Designing a minibinder against a hydrogenase maturation protease

The target was a bacterial hydrogenase maturation protease, from a family that trims the large subunit of nickel-iron hydrogenases.

Target sequence: MTLVLGIGNRFRRDDGVGPAVADRLAALGIPAQEHSGEGAGLIEAWRGRIRVIVVDATQSGAEAGTVVRLDAVGAAPPRGLFRYSSHLFGLAEAVETARALGHLPGSLVIWGIEGADFGFGDALTPAVAEAADAVAQSIAAEITAPPS

The site comprised two helical stretches, Gly39 to Glu44 and Glu93 to Leu101, and nearby loops, including Ser86 to Phe89. It combined nonpolar surface with several acidic side chains. The binder had 73 residues and three helices.

Starting binder: SVEELMEEAFELHLEMIELLKNRDEQGPVLIRLQRRMFRRLRKAYEAGDPDIRKHIRGFMRMVRIVMKAYRER

This is the structural model for those sequences.
Amino acid sequence: MTLVLGIGNRFRRDDGVGPAVADRLAALGIPAQEHSGEGAGLIEAWRGRIRVIVVDATQSGAEAGTVVRLDAVGAAPPRGLFRYSSHLFGLAEAVETARALGHLPGSLVIWGIEGADFGFGDALTPAVAEAADAVAQSIAAEITAPPS
Amino acid sequence: SVEELMEEAFELHLEMIELLKNRDEQGPVLIRLQRRMFRRLRKAYEAGDPDIRKHIRGFMRMVRIVMKAYRER
Repeated sequence: MTLVLGIGNRFRRDDGVGPAVADRLAALGIPAQEHSGEGAGLIEAWRGRIRVIVVDATQSGAEAGTVVRLDAVGAAPPRGLFRYSSHLFGLAEAVETARALGHLPGSLVIWGIEGADFGFGDALTPAVAEAADAVAQSIAAEITAPPS
Repeated sequence: SVEELMEEAFELHLEMIELLKNRDEQGPVLIRLQRRMFRRLRKAYEAGDPDIRKHIRGFMRMVRIVMKAYRER
């Protein structure tokens, strides 16, 4: 069974994109959970799992709604790409700590969606909302695809 | 300052991770690093606001996960 985590804060506009993708997956009948992005909690959530998919906002200067898909088992995620601060043990730090401990799941894929607006509010900007739809569909397709 | 204490603790965490990744770790070295980290985090906790304290609790949880994993090797 696949664990899906949508990282973010619903009340900070595009920082809610992870939870928004989780909502979209739930509407498709695919279980997904919201997560704050706190690093120790991430390791505890994914340890021992075969397949984990994470969605988080990026803040890299790319065009809003830009999507990246990263194989976090195969390579270290870039530091500072994801919104949760690297000095507070966020996603990238959790991955590298888990790697060092042998606590990564069998598969860990991170979907990053570039946000434009992180102010107070519960609505995604249009480009980010469109990306959330596309990412939810891509995740659903990957989860339901037959193994090669 | 609170920020400096947290940055110093984070650098000590990176040292601990590097020792574990390279299989160079020695128990007494890891214990000394943990003590140095917790001393700094405790001072930052006492001086920090509620948001800082929440993050420090998460950091301490991370360190305990690392030390538990070391003991299980």

All structures and outcomes described here were computed, with each design judged at its predicted interface, and none was measured. Each variant was made from the best design so far, the incumbent, and compared with it.

The first variant changed the binder's Phe10 to Ile and Ile17 to Gln, both in helix 1. Phe10 had rested against the target's Phe89 and Glu93, and Ile17 against its Thr97 and Ala100. By the model, this variant was far less likely to bind, and it could not be placed reliably on the target. Shrinking one nonpolar contact and making another polar may both have mattered, but their effects could not be separated.

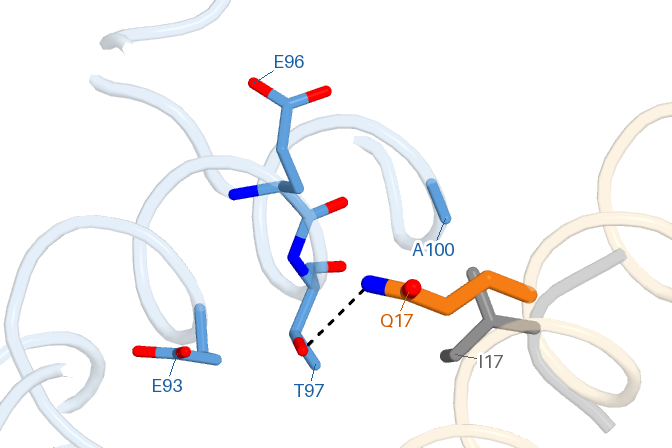
Ile17 to Gln near the target's Thr97 and Ala100, with the old side chain gray, the new one orange and target residues blue. Only one of the repeated predictions is pictured each time, with dashes for its possible hydrogen bonds; a bond that most other predictions lack is treated as absent in the text.

The next variant changed only Ile17 to Ser, again at the contact with the target's Thr97 and Ala100. The replacement was predicted to be very harmful, and no dependable arrangement of the complex emerged. Serine, like glutamine, is polar, so this design probably needed a nonpolar side chain to cover that patch.

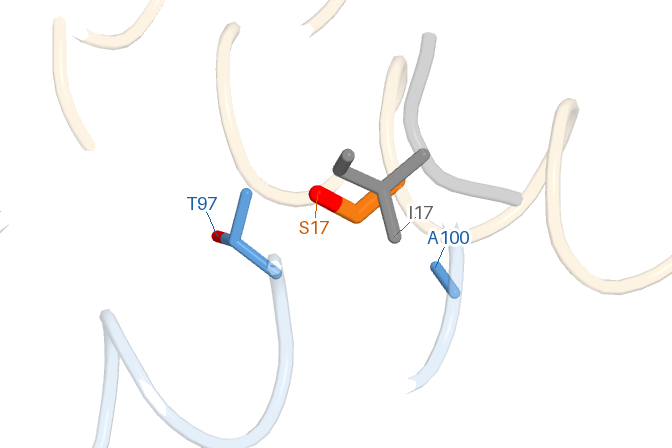
Ile17 to Ser, with the target's Thr97 and Ala100.

Lys21 to Leu was then paired with Gln26 to Asp. Lys21, in a binder loop, had touched the target's Ala100, while Gln26 in helix 2 had no lasting contact. The variant was expected to be a stronger binder and became the incumbent. Leu21 lay against the target's Leu101, and Asp26 stayed clear. The binder also moved: its His13 left the target's Phe89, its Met6 and Leu41 arrived there, and its Glu11 formed a salt bridge with the target's Arg79. Leucine against leucine is a plausible benefit, although neither replacement was tested alone.

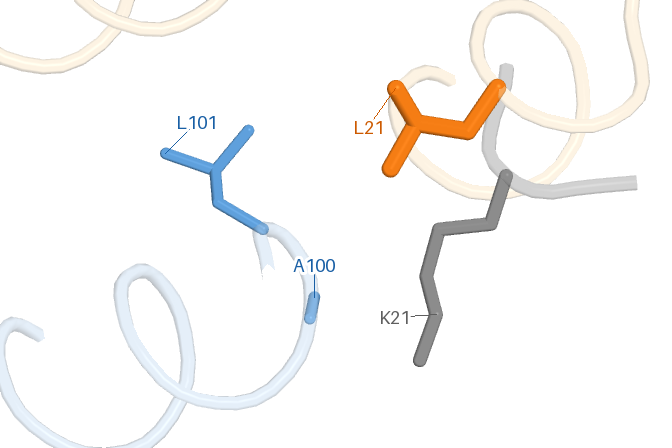
Lys21 to Leu near the target's Ala100 and Leu101, with the old binder overlaid on the new pose.

Met62 to Leu altered a helix 3 residue that had nestled among the target's Gly39, Ala40, Ile43 and Thr97. A much weaker binder was predicted. Leu62 kept Ala40 and Thr97 but lost Gly39 and Ile43, and the binder's Ile65 also lost Ala40. Both side chains are nonpolar, so shape was the likely issue: long, flexible methionine can reach where branched leucine cannot.

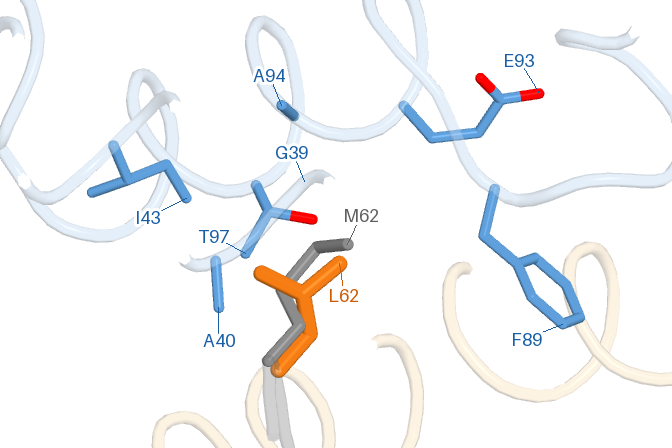
Met62 to Leu, with the target's Gly39, Ala40, Ile43 and Thr97.

Another variant combined Asp51 to Tyr, at a loop position with no regular target contact, and Phe59 to Leu, where a helix 3 ring had met the target's Phe89. The model rated it far less likely to bind and found no trustworthy placement. Losing the contact between aromatic rings could explain this, but the new tyrosine could also have been responsible.

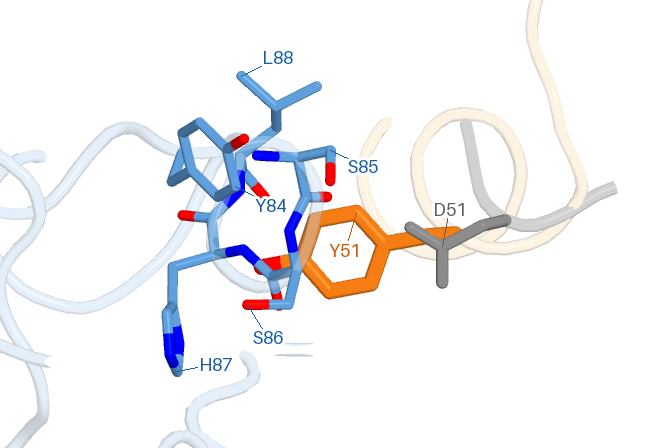
Asp51 to Tyr near the target's loop from Tyr84 to Leu88, with the variant overlaid on the earlier design's pose.

Gly58 to Asp added a side chain where helix 3 had only grazed the target's Glu38 and Ala40. This was predicted to be harmful. Asp58 pressed against Glu38, and repulsion between the negative charges may have been the cost in this incumbent.

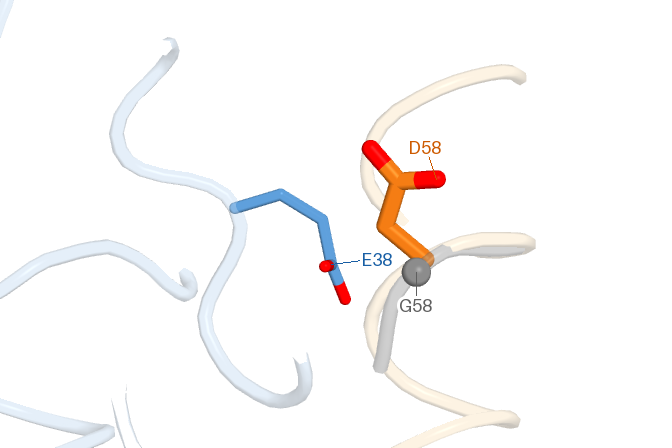
Gly58 to Asp, with the target's Glu38.

Phe10 to Arg replaced a ring that by then touched the target's Arg79, Phe89, Glu93 and Glu96. The result was expected to be a far weaker binder. Arg10 made a salt bridge with Glu93 but gave up the ring's other contacts. The binder moved, its Met6 and Leu41 leaving Phe89 and its Glu11 leaving Arg79, while its Leu21 and Ala69 reached the target's Arg99 and Leu101, respectively. Apparently the new charge pair could not make up for a broad aromatic contact.

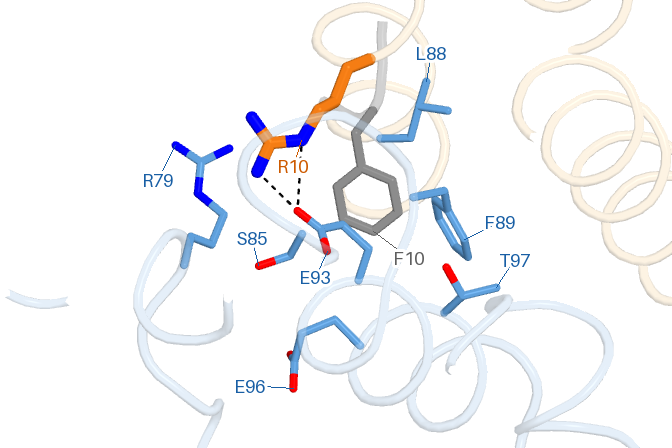
Phe10 to Arg, with the target's Arg79, Phe89, Glu93 and Glu96.

Met60 to Arg changed a helix 3 residue that had made no consistent contact with the target. By the model, the variant was far more likely to bind, and it became the incumbent. Arg60 made no such contact either, but the binder settled differently. In helix 2, Leu30 now met the target's Ala100 and Leu101, and Leu33 met its Glu96. In helix 1, Met6 left the target's Leu88 and Phe89, and Phe10 left its Arg79. The benefit seemed indirect, and the contacts did not reveal why arginine favored this arrangement.

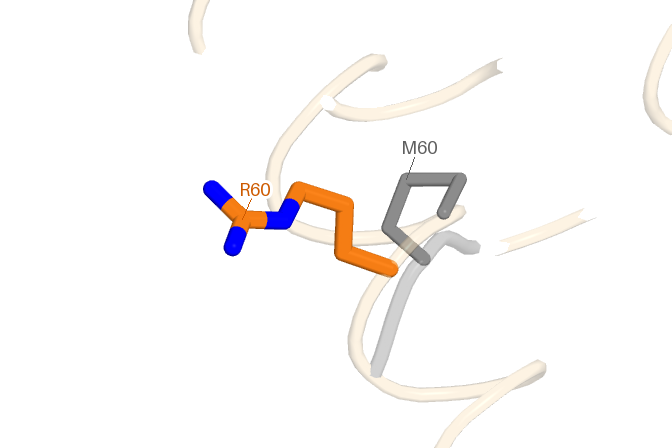
Met60 to Arg, with no target residue near enough to be drawn.

Lys54 to Arg kept the charge of a helix 3 residue that had formed a hydrogen bond to the backbone of the target's Ser86. The prediction was that it would be very harmful. Arg54 had no lasting target contact, the binder's Leu30 and Leu33 lost their new partners, and its Phe10 and Ile17 returned to the target. The loss probably reflected this wider rearrangement more than the missing hydrogen bond.

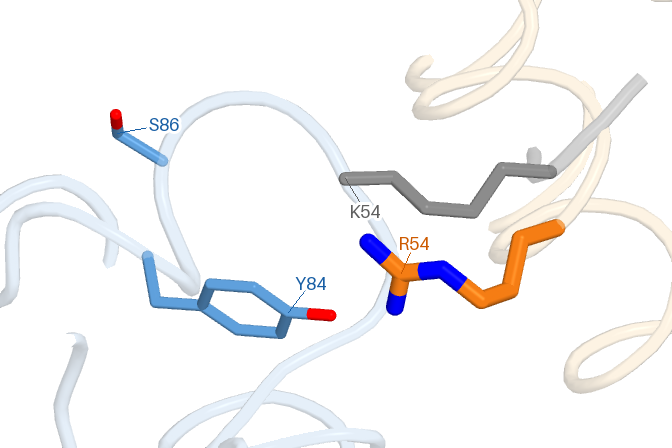
Lys54 to Arg, with the target's Tyr84 and Ser86.

Phe59 to Tyr added a hydroxyl to the binder ring that lay against the target's Phe89. Binding became far less likely, by the model, which could not settle on a placement. The hydroxyl may have lacked room or a polar partner. Together with the earlier leucine variant, this suggested a need for phenylalanine in particular.

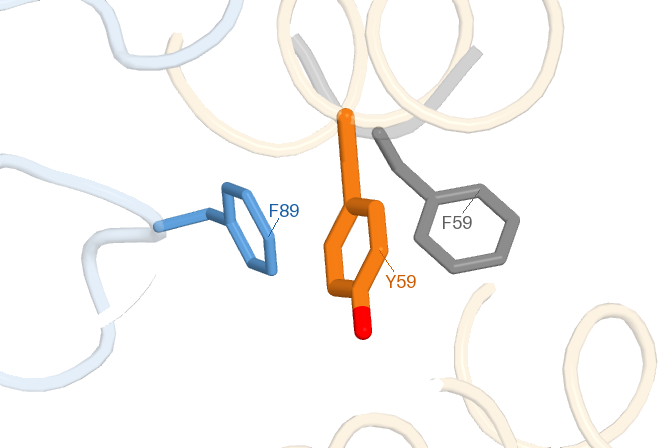
Phe59 to Tyr, with the target's Phe89.

Asn22 to Gly was next combined with Gly58 to Asp. Asn22 sat in a binder loop without a stable target contact, and Gly58 now brushed the target's Glu38 and Phe89. This pair was predicted to be helpful, and both replacements entered the incumbent. Gly22 made no contact, and Asp58 again lay against the like-charged Glu38. The binder's Arg61 lost its close packing with Glu38, while its Arg73 gained a hydrogen bond to the backbone of the target's Leu101. Glycine may have relaxed the loop, or the altered binding arrangement may have accommodated aspartate better than before; neither replacement could be credited alone.

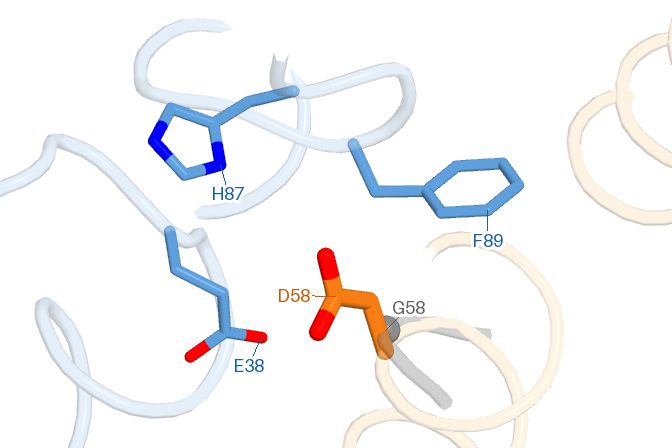
Gly58 to Asp, with the target's Glu38, His87 and Phe89.

Ala44 to Asp placed a charge in helix 2, where alanine had just reached the target's Leu88. The variant was expected to be a weaker binder. Asp44 touched Leu88 just as lightly, so the contacts explained little. Aspartate is a poorer helix former than alanine and an unsuitable neighbor for leucine, and either could have mattered.

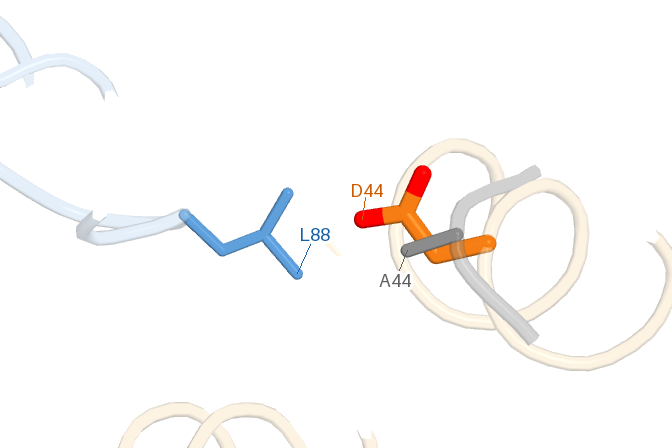
Ala44 to Asp, with the target's Leu88.

Leu41 to Thr came with Tyr70 to Phe. Leu41 in helix 2 had skimmed the target's Leu88 and Phe89, and Tyr70 in helix 3 had leaned on its Leu101. The model judged this variant less likely to bind. Both new residues kept those contacts, but the binder's Arg40 lost Leu88 and its Met62 lost the target's Glu93. The smaller threonine may have loosened nearby packing, though a role for the missing tyrosine hydroxyl could not be excluded.

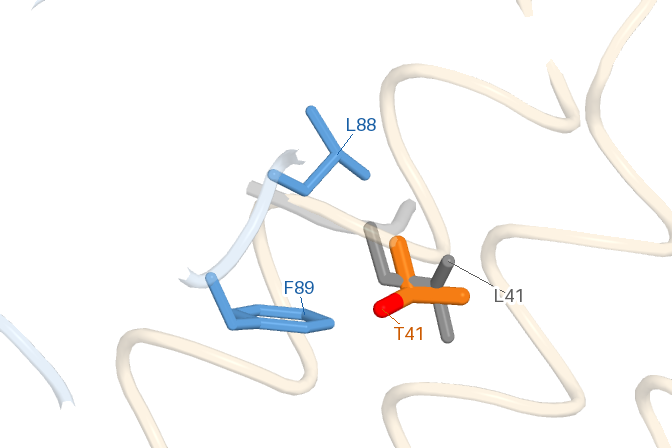
Leu41 to Thr, with the target's Leu88 and Phe89.

A further variant changed Leu30 to Phe and Glu72 to Asp. Leu30 had covered the target's Ala100 and Leu101, and Glu72, late in helix 3, had made glancing contact with its Arg47. Together the replacements were predicted to be harmful. Phe30 kept the same partners, the shorter Asp72 lost Arg47, and the binder's Met37 lost the target's Glu93. Either extra bulk or reduced reach might have been responsible.

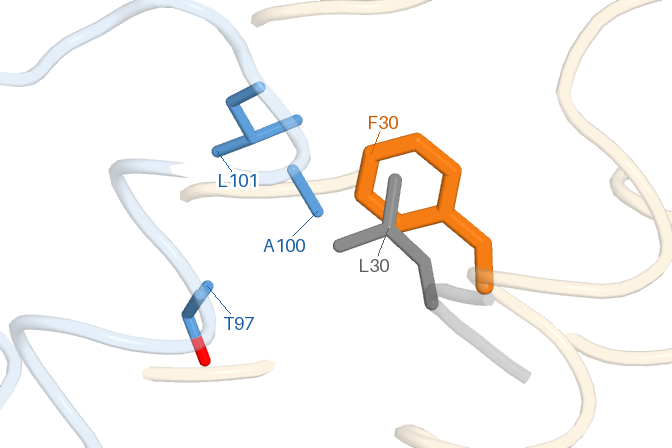
Leu30 to Phe, with the target's Thr97, Ala100 and Leu101.

Lys54 to Arg was then tried with Val66 to Ile. Lys54 now formed hydrogen bonds with the target's His87 and Ser86 backbone, and Val66 in helix 3 touched its Leu101. Predicted binding was essentially unchanged, so the incumbent stayed. Arg54 kept only the Ser86 bond, Ile66 added the target's Thr97, and the binder's Met62 lost the target's Glu93. Arginine was thus tolerable this time, perhaps because of Ile66 or because the incumbent had changed.

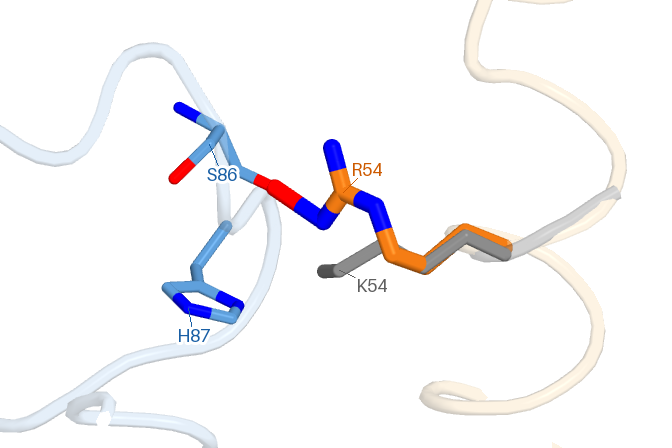
Lys54 to Arg, with the target's Ser86 and His87.

Gln34 to Asn shortened a helix 2 side chain that had been in faint contact with the target's Thr97. It was predicted to be harmless, but brought no gain and was not kept. Asn34 no longer reached the target, suggesting that this contact had contributed little.

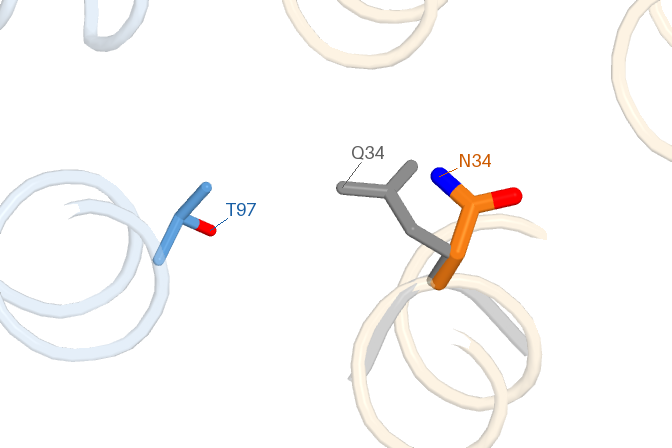
Gln34 to Asn, with the target's Thr97.

Lys54 to Leu was paired with Ile65 to Leu. Lys54 had bonded to the target's Ser86 and His87, and Ile65 in helix 3 had lain across its Ala40, Ile43 and Glu44. By the model, the variant was about as likely to bind as the incumbent, which was retained. Leu54 only brushed Ser86, and Leu65 lost Glu44. The binder's Asp58 gained a hydrogen bond to His87, its Arg61 shifted its packing from Ala40 to the target's Glu38, and its Met62 lost the target's Glu93. The lysine's bonds seemed dispensable here, perhaps because Asp58 partly compensated.

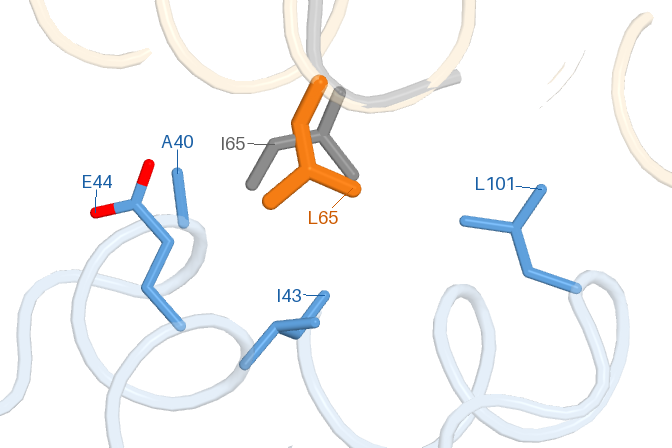
Ile65 to Leu, with the target's Ala40, Ile43 and Glu44.

The best design overall carried Lys21 to Leu, Asn22 to Gly, Gln26 to Asp, Gly58 to Asp and Met60 to Arg. It was expected to be a far stronger binder than the start, with a confidently predicted interface.

Final binder: SVEELMEEAFELHLEMIELLLGRDEDGPVLIRLQRRMFRRLRKAYEAGDPDIRKHIRDFRRMVRIVMKAYRER

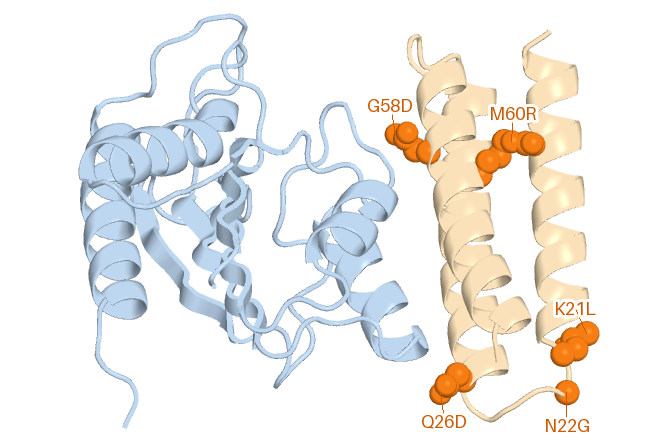
The final complex, with the target pale blue, the binder pale orange and side chains that differ from the start as orange spheres.

The predictions favored nonpolar side chains of the right shape, presented by binder helices 2 and 3. The clearest preferences were for flexible Met62, reaching the target's Gly39, Ala40, Ile43 and Thr97, and for Phe59 against the target's Phe89. The binder's Leu30, Val66, Ala69 and Tyr70 gathered around the target's Leu101, and its Ile65 covered Ala40 and Ile43. Phe10 and Ile17 mattered while helix 1 faced the target, but were outside the final interface.

Positive binder residues complemented the target's acids: Arg36 paired with Glu96, Arg40 with Glu93, and Arg61 with Glu38 and Glu44, although these pairings were not tested directly. Arg60 was strongly favored without touching the target. Binder positions 34, 54, 65 and 66 accepted some changes, though the verdicts at 54 and 58 depended on the rest of the design. The predictions argued against leucine at binder position 62, tyrosine at 59, aspartate at 44, and trading an engaged nonpolar side chain for a polar or charged one.